# Designing a minibinder for a YHS domain-containing protein

The binder covers a surface made mostly of loops, edged by short stretches of helix, on a YHS domain-containing protein from Alphaproteobacteria. All structures and shifts in binding described here come from computation, with no measurement to confirm them.

Target: MRVTLARSLGWTLCIVVLQFATAGAINAENTKPIAAAGVNHIAIKGYDTVAYFTEGKATKGSSSFEYMWNDARWRFASVAHRDMFIADPDHYAPQFGGFCAGAIINHVLVPANPESWVIVDGKLYMVAGSHDDLAAWQADAAEHVKQGGKQWAAVQPRPAGTQE

Starting binder, 75 residues: QPIFNVPLDTGVPNEKLSLLIYKVIKELKKSPESESDKIYEKYKKKGLDYIKKEGVDLSEEFIKLLEEAIEWVKQ

Predicted starting complex, target first:
């Protein structure tokens, strides 16, 4: 079965990541998957994640203002927003890698919809699908944050996130 | 506890197929077990139709994850 074809290559890449990570002293959160897509690994469909905090709205970033972080390409609407993200990426990045906060409770990693978002206790969460899914998740946000956090803790670091 | 995703070669989940796995789990949890075969066939068709349309080689992986998800929900 191809699925059982060892991800040992990915595990080996984690060893190589250790040498690469000596430059960053990066915690385990920086090695978990980011909801990124395409050959350029564009994080969060190119949305400016700082804008959720400063502007209170979903805002497309520009290829003119980018930062490579956690093996993904992050885009921003301005130099100022990019600089804010660089100073504190764990704060401005969405929780659960930008995966759906509802789906992770059900043990599934689903890239979220950047238009379906909420900030709870200063942390950005997103859901996949419609606004009805966001409303359902938010109706008991404290409990859903706890449940999602438990499952996110079990998510393994990227086996091939550093290229090889 | 398992974490379901439909991996791409880079380990990033395929968005559409992963969403289908999530939806089938939600529907199974809200439905009697007697509906499980009907729900399985519905989402299997949706996933395979998408795979065919996009020309991606993910059919075996998707079917395996779908079956694993259904088995997991039954526990």
């Amino acid at each position: 079965m191809r699925v059982t074809l060892a991800r040992s290559l990915g595990w080996t890449l984690c060893i190589v990541v250790l040498q690469f990570a000596t430059a960053g002293a990066i915690n385990a959160e920086n090695t978990k998957p980011i909801a990124a897509a395409g050959v350029n690994h564009i994080a969060i469909k190119g949305y400016d994640t700082v804008a959720y905090f400063t502007e209170g709205k979903a805002t497309k970033g520009s290829s003119s203002f980018e930062y490579m972080w956690n093996d993904a390409r992050w885009r921003f609407a301005s130099v100022a927003h990019r600089d804010m993200f660089i100073a504190d990426p764990d704060h401005y990045a969405p929780q659960f890698g930008g995966f759906c906060a509802g789906a992770i409770i059900n043990h599934v990693l689903v890239p979220a919809n950047p238009e379906s978002w909420v900030i709870v206790d200063g942390k950005l969460y997103m859901v996949a699908g419609s606004h009805d899914d966001l409303a359902a998740w938010q109706a008991d946000a404290a409990e859903h944050v706890k449940q999602g956090g438990k499952q996110w803790a079990a998510v393994q670091p990227r086996p091939a996130g550093t290229q090889e | 506890q398992p974490i379901f995703n439909v991996p791409l070669d880079t380990g990033v989940p395929n968005e559409k197929l992963s969403l289908l796995i999530y939806k089938v789990i939600k529907e199974l949890k809200k439905s009697p077990e007697s509906e499980s075969d009907k729900i399985y066939e519905k989402y299997k068709k949706k996933g395979l139709d998408y795979i065919k349309k996009e020309g991606v080689d993910l059919s075996e992986e998707f079917i395996k994850l779908l079956e694993e998800a259904i088995e997991w929900v039954k526990q």

Every change is made in the binder. Each mutant is built from and compared with the template, the best design so far.

## Mutant 1

Problem: Binder loop residue F4 pairs its backbone with target H107 and L109 and rests against H107 and V108. Y22, in helix 1, covers target G102, A103, N106, V108 and V110. What does F4M + Y22K do?

Solution: Predicted affinity falls sharply, and no reliable pose emerges. Replacing both rings with flexible chains, one charged, probably spoils the fit to a largely nonpolar patch.

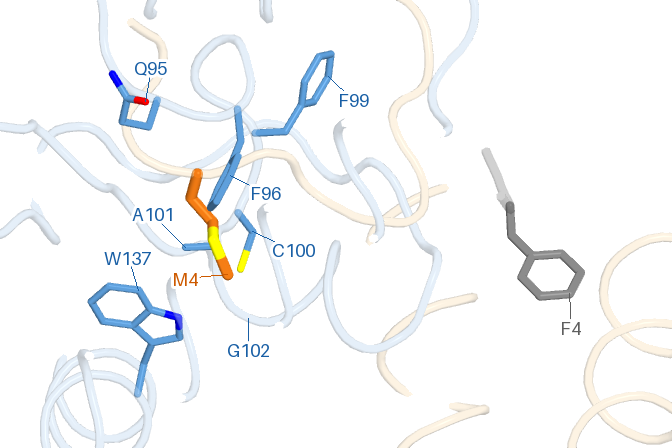
F4M overlaid on the earlier pose near target F96, F99 and W137, with the old side chain gray, the new one orange and target residues blue. These views use one predicted model apiece and draw its polar contacts as dashes; the discussion ignores those that don't recur across predictions.

## Mutant 2

Problem: Q1, at the binder's tip, touches target H107 alongside F4, while Y22 spans the patch around A103. How does Q1N + F4A + Y22H fare?

Solution: It is predicted to diminish binding. The binder shifts, N1 and A4 only graze the target, and H22 keeps just target A103 and V110. The smaller side chains likely cover too little.

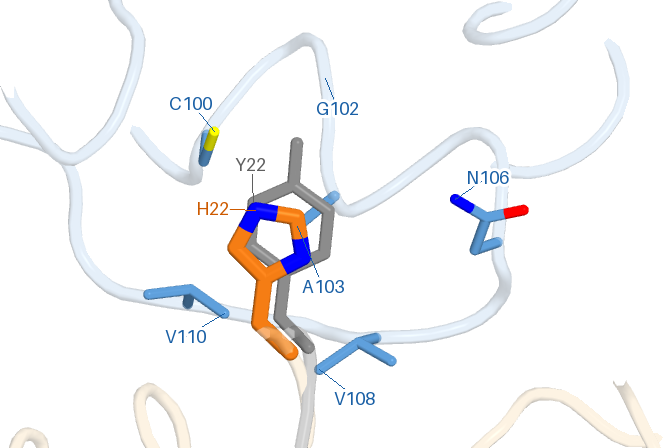
Y22H with target A103, N106, V108 and V110.

## Mutant 3

Problem: Binder P2 makes a backbone hydrogen bond to target H107, and I25, in helix 1, brushes target N106 and V108. What follows from P2T + I25H?

Solution: Predicted affinity falls steeply, leaving no dependable pose. Losing proline may loosen the loop, or polar histidine may sit poorly beside V108.

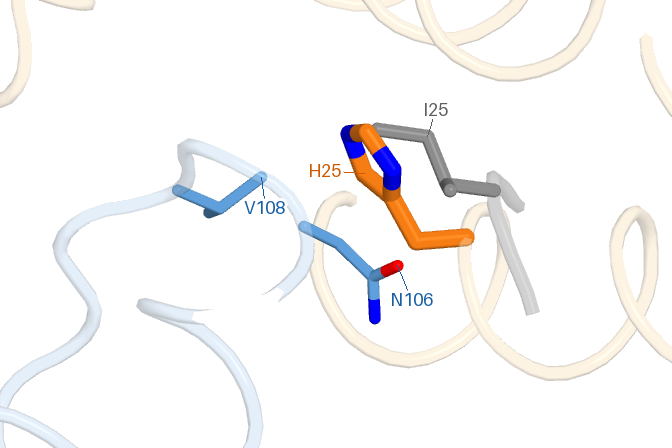
I25H with target N106 and V108.

## Mutant 4

Problem: F4 lies along target H107 and V108, and loop residue V12 touches target A36. E15, in helix 1, forms a salt bridge with target K45 and contacts P111. What about F4V + V12A + E15Y?

Solution: These changes are predicted to diminish binding greatly, and the binder cannot be placed with confidence. Lost nonpolar bulk and lost charge are both plausible causes.

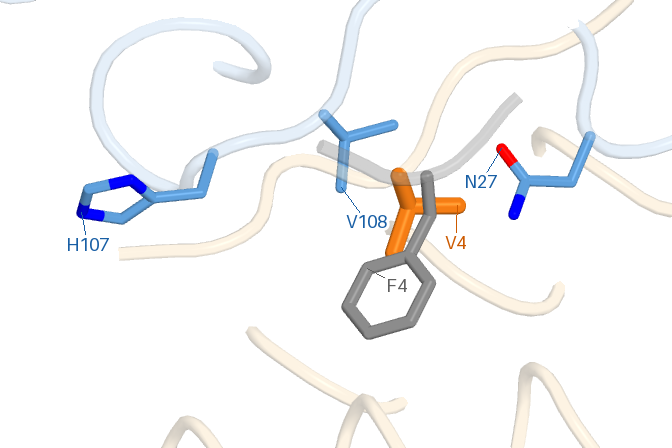
F4V with target H107 and V108.

## Mutant 5

Problem: F4 sits against target H107 and V108, loop residue T10 meets target H41, and loop residue D57 has no lasting contact. What does F4L + T10W + D57I bring?

Solution: A large fall in predicted affinity, with no trustworthy pose. Leucine may be a poor substitute for a flat ring, though the other changes could be responsible.

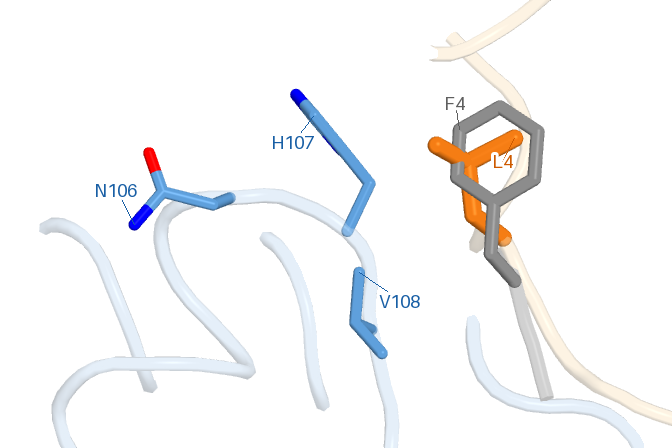
F4L with target N106, H107 and V108.

## Mutant 6

Problem: In helix 1, E15 pairs with target K45, L19 touches target V110, and K29 hydrogen-bonds to target N106. How does E15D + L19P + K29E compare?

Solution: Predicted affinity falls heavily, and the pose is unresolved. Proline lacks the backbone NH a helix needs, making L19P a natural but unproven suspect.

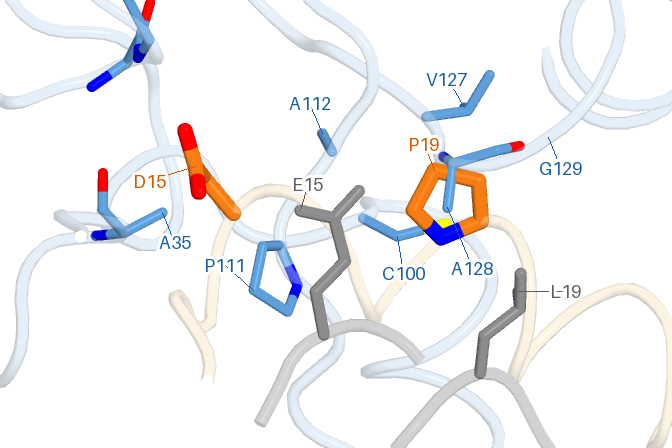
E15D + L19P overlaid on the earlier pose near target K45, P111 and A128.

## Mutant 7

Problem: In the binder's opening loop, N5 skims target L109 and G11 makes no consistent contact. What does N5Y + G11N do?

Solution: It is predicted to boost binding, and becomes the template. Y5 settles against target L109 and N11 reaches target R158, although the F4–V108 and S18–V110 contacts fade. A ring plausibly covers leucine better than a small amide does, but either change could supply the gain.

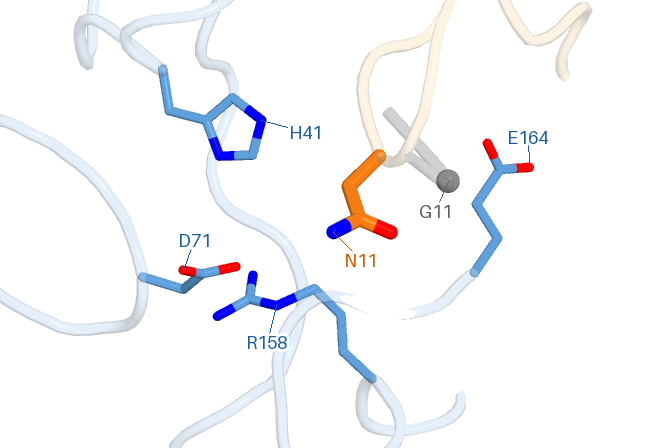
G11N with target H41, D71, R158 and E164.

## Mutant 8

Problem: T10 now has no stable contact, and S18, in helix 1, lightly meets target V108, L109 and V110. What comes of T10F + S18N?

Solution: Predicted affinity falls markedly. F10 finds no partner, and N18 grazes target V110 and P111. The binder shifts, gaining a backbone bond from V6 to target L109 but losing the P2 and F4 contacts with target H107. Asparagine may fit this nonpolar spot less well than the smaller serine.

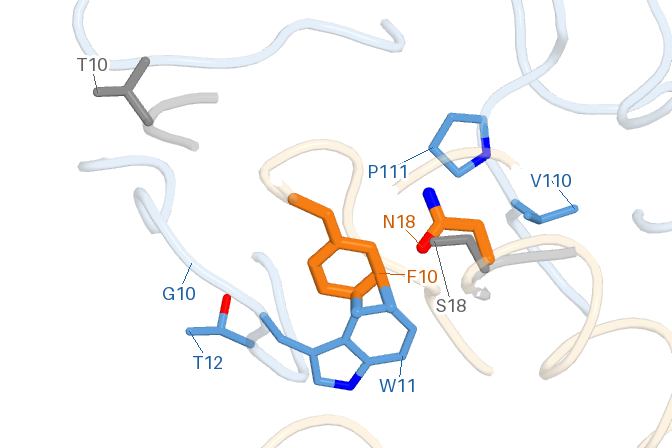
T10F + S18N with target V110 and P111, the old binder overlaid on the new pose.

## Mutant 9

Problem: Loop residue I3 nestles against target H107, L109 and V155, while T10 is unengaged. How does I3Y + T10F fare?

Solution: The pair is predicted to diminish binding. In a different pose, Y3 keeps target H107 and V155 and hydrogen-bonds to Q151, but leaves L109; F10 remains free. The polar bonds may not repay the lost nonpolar fit.

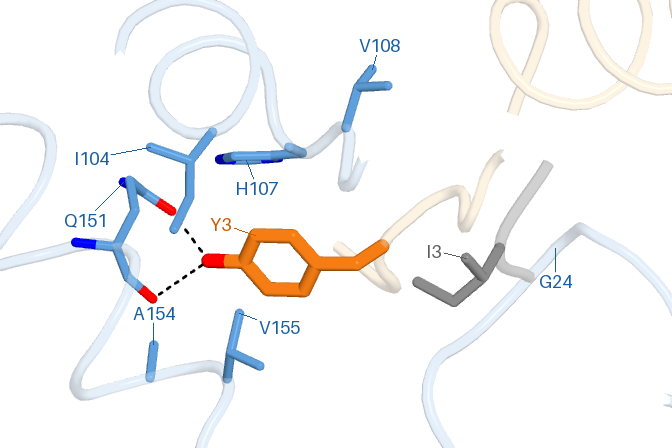
I3Y with target H107, Q151 and V155, the old binder overlaid on the new pose.

## Mutant 10

Problem: In helix 1, K26 brushes target N106 and K29 hydrogen-bonds to it. What is the effect of K26R + K29E?

Solution: Predicted affinity falls a long way. R26 leans on target N106, but E29 loses the hydrogen bond, and the binder shifts much as in mutant 8. Swapping a long donor for a shorter acid may contribute.

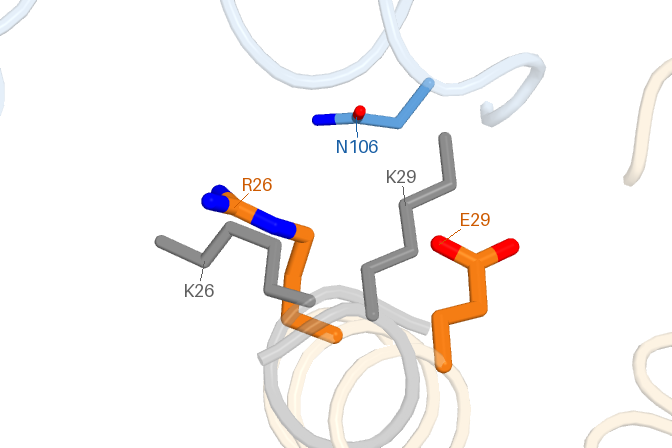
K26R + K29E with target N106.

## Mutant 11

Problem: I3 contacts target H107, L109 and V155, loop residue P7 has no regular partner, and S18 skims target V108 through V110. What does I3V + P7T + S18N do?

Solution: It is predicted to diminish binding severely. The pose changes: V3 only grazes target H107, N18 brushes V110 and P111, and T7 stays free. A shorter side chain and a looser loop may both matter.

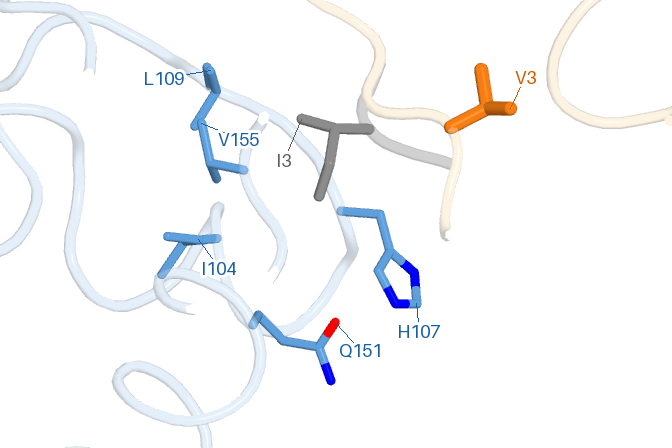
I3V with target H107, L109 and V155.

## Mutant 12

Problem: Loop residues L8 and T10, like Y40 in helix 2, have no steady hold on the target. What follows from L8P + T10F + Y40F?

Solution: Predicted affinity rises, making this the template. P8 tucks against target A35, A36, A37 and F99, while F10 and F40 stay unengaged. As the binder shifts, F4 regains target V108, Y5 reaches F99, and V6 pairs its backbone with L109. The P2–H107 bond, F4's packing against H107 and the N11–R158 contact disappear.

Proline may stiffen the loop while filling a nonpolar patch, though its effect is not isolated. The V6 bond alone seems insufficient, since mutants 8 and 10 also form it.

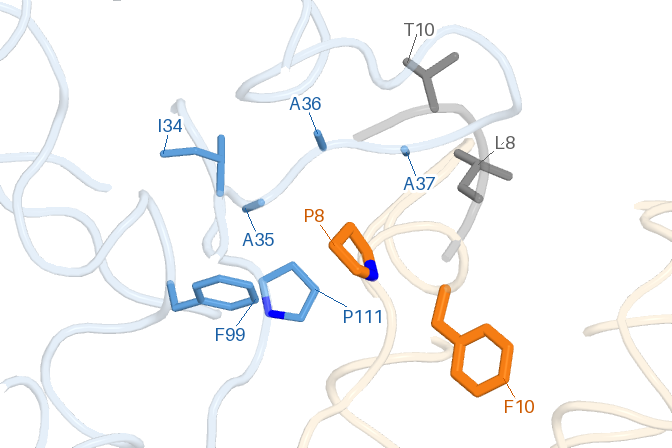
L8P + T10F with target A35, A36, A37 and F99, the old binder overlaid on the new pose.

## Mutant 13

Problem: I3 still meets target H107, L109 and V155, S18 now rests on target P111, and I51, in helix 2, has no lasting contact. What about I3V + S18N + I51L?

Solution: Predicted affinity falls sharply. V3 trades target V155 for V108, N18 adds V110, and L51 stays free. Binder E15 regains its salt bridge with target K45, but the N11–A112 and E15–G129 hydrogen bonds vanish, which may cost more.

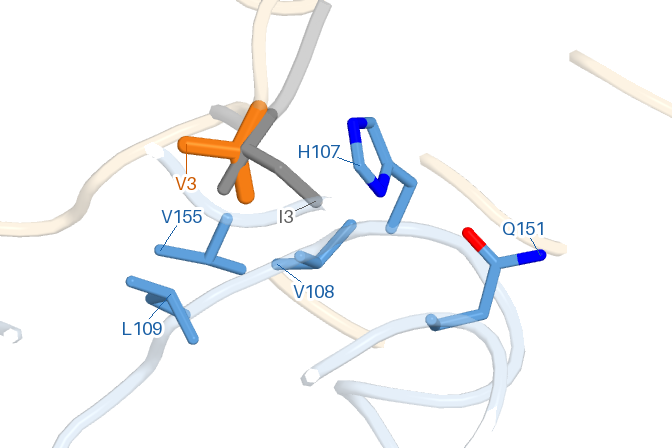
I3V with target H107, V108, L109 and V155.

## Mutant 14

Problem: With I3 against target H107, L109 and V155, and S18 against P111, what does I3V + S18N do on its own?

Solution: It is predicted to diminish binding greatly, yielding no credible pose. A large loss therefore does not require I51L.

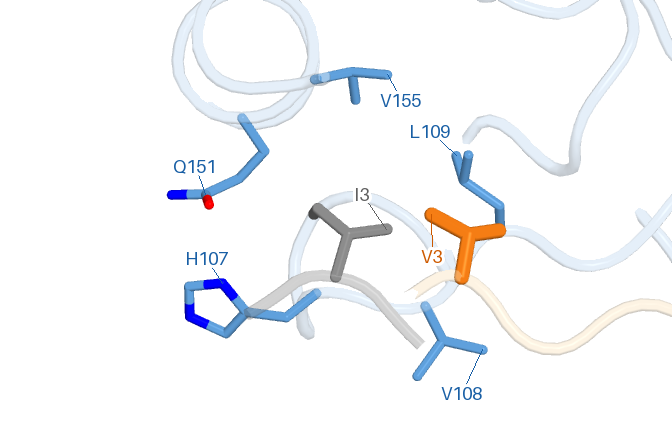
I3V overlaid on the earlier pose near target H107, L109 and V155.

## Mutant 15

Problem: I3 lies against target H107, L109 and V155, and P7 just reaches target P111. How does I3V + P7T compare?

Solution: Predicted affinity falls steeply. The binder shifts, neither new residue holds the target, and V6 loses its backbone bond to target L109. The loop appears to peel away, even with S18 intact.

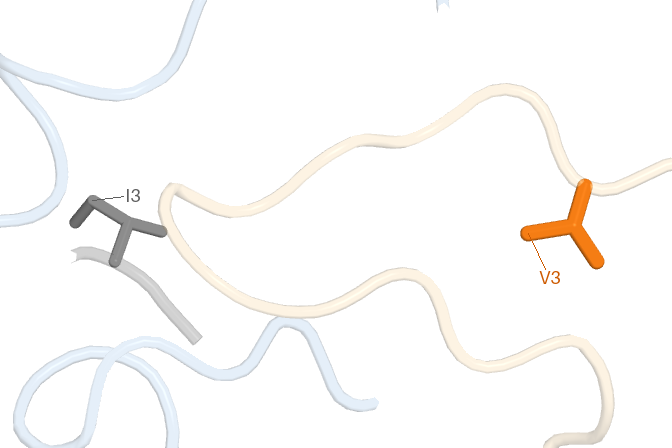
I3V with the old binder overlaid on the new pose and no target residue near enough to draw.

## Mutant 16

Problem: I3 touches target H107, L109 and V155, and P8 covers target A35 through A37 and F99. W72, in helix 3, lies on target H107 and V108. What comes of I3V + P8Y + W72Y?

Solution: The changes are predicted to diminish binding substantially. In a shifted pose, V3 keeps its partners and adds target V108. Y8 trades target A35 and F99 for K45 and P111, and Y72 replaces packing with a hydrogen bond to H107's backbone. Poorer nonpolar coverage at 8 and 72 may be to blame.

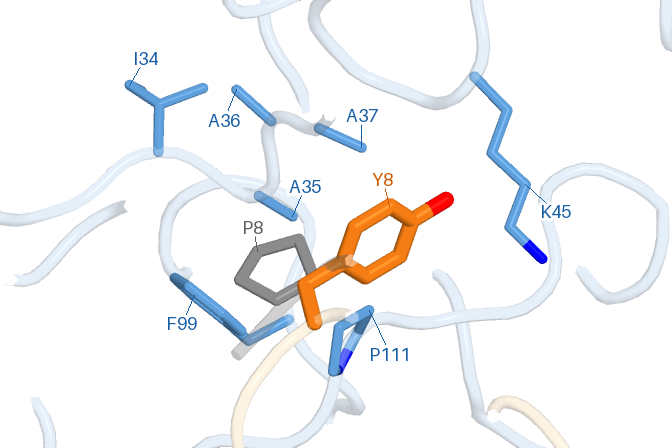
P8Y with target A36, A37, K45 and P111.

## Mutant 17

Problem: P8 occupies the target's A35–A37 and F99 patch, while E15 hydrogen-bonds to target N113 and the backbone of G129. What does P8V + E15L do?

Solution: Predicted affinity falls heavily. V8 touches only target A37 and P111, L15 only P111, and binder Y5 loses target F99. Leucine's side chain cannot hydrogen-bond and valine lacks proline's rigidity, so both may contribute.

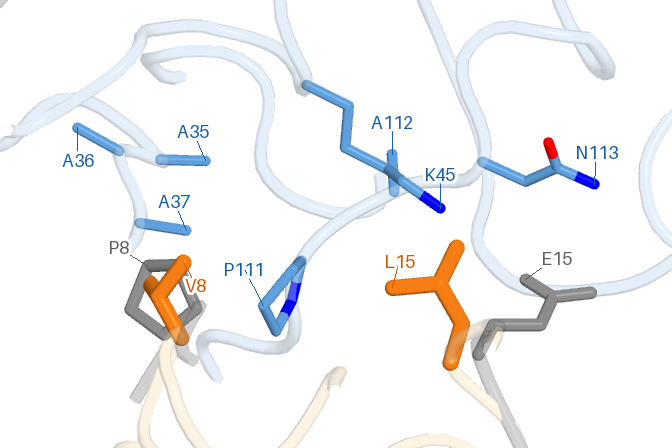
P8V + E15L with target A37, P111 and N113.

## Mutant 18

Problem: S18 rests on target P111, and I51 has no consistent contact. What is the effect of S18N + I51L?

Solution: A large fall in predicted affinity, even with I3 intact. N18 meets target V110 and P111, L51 stays free, and the N11–A112 and E15–G129 bonds vanish as in mutant 13. Asparagine's extra bulk may nudge the helix out of position.

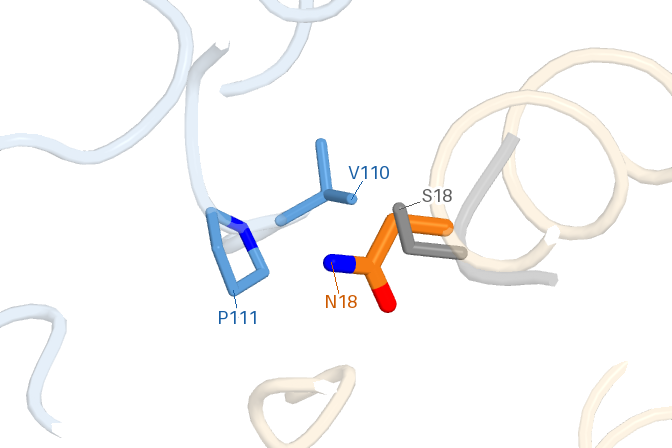
S18N with target V110 and P111.

## What the target wants

The best design is mutant 12, carrying N5Y + L8P + T10F + G11N + Y40F. Its predicted affinity is far above that of the start, and its interface is modelled with confidence.

Final binder: QPIFYVPPDFNVPNEKLSLLIYKVIKELKKSPESESDKIFEKYKKKGLDYIKKEGVDLSEEFIKLLEEAIEWVKQ

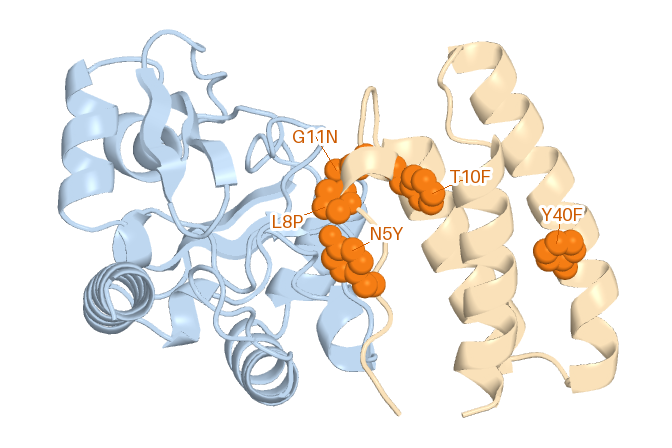
The final complex, with the target pale blue, the binder pale orange and side chains that differ from the start as orange spheres.

The predictions favor an extended binder loop whose backbone pairs with target H107 and L109 through F4 and V6. Nonpolar side chains line it: branched I3 against target L109 and V155, aromatic F4 against V108, aromatic Y5 against F99 and L109, and compact, rigid P8 against A35 through A37.

Polar binder residues secure the adjoining surface. D9 hydrogen-bonds to target G38, N11 to K45 and A112, and E15 to N113 and G129. Further along helix 1, the models favor small S18 beside target P111, nonpolar L19 against A128 and G129, and Y22's broad ring over A103, V108 and V110. Binder I25 and W72 complete the cover of target V108.

The predictions disfavor valine or tyrosine at binder position 3, asparagine at 18, proline within helix 1, glutamate at 29, and replacement of F4, P8, E15 or Y22. Every mutant combines changes, so these preferences are inferences about individual positions.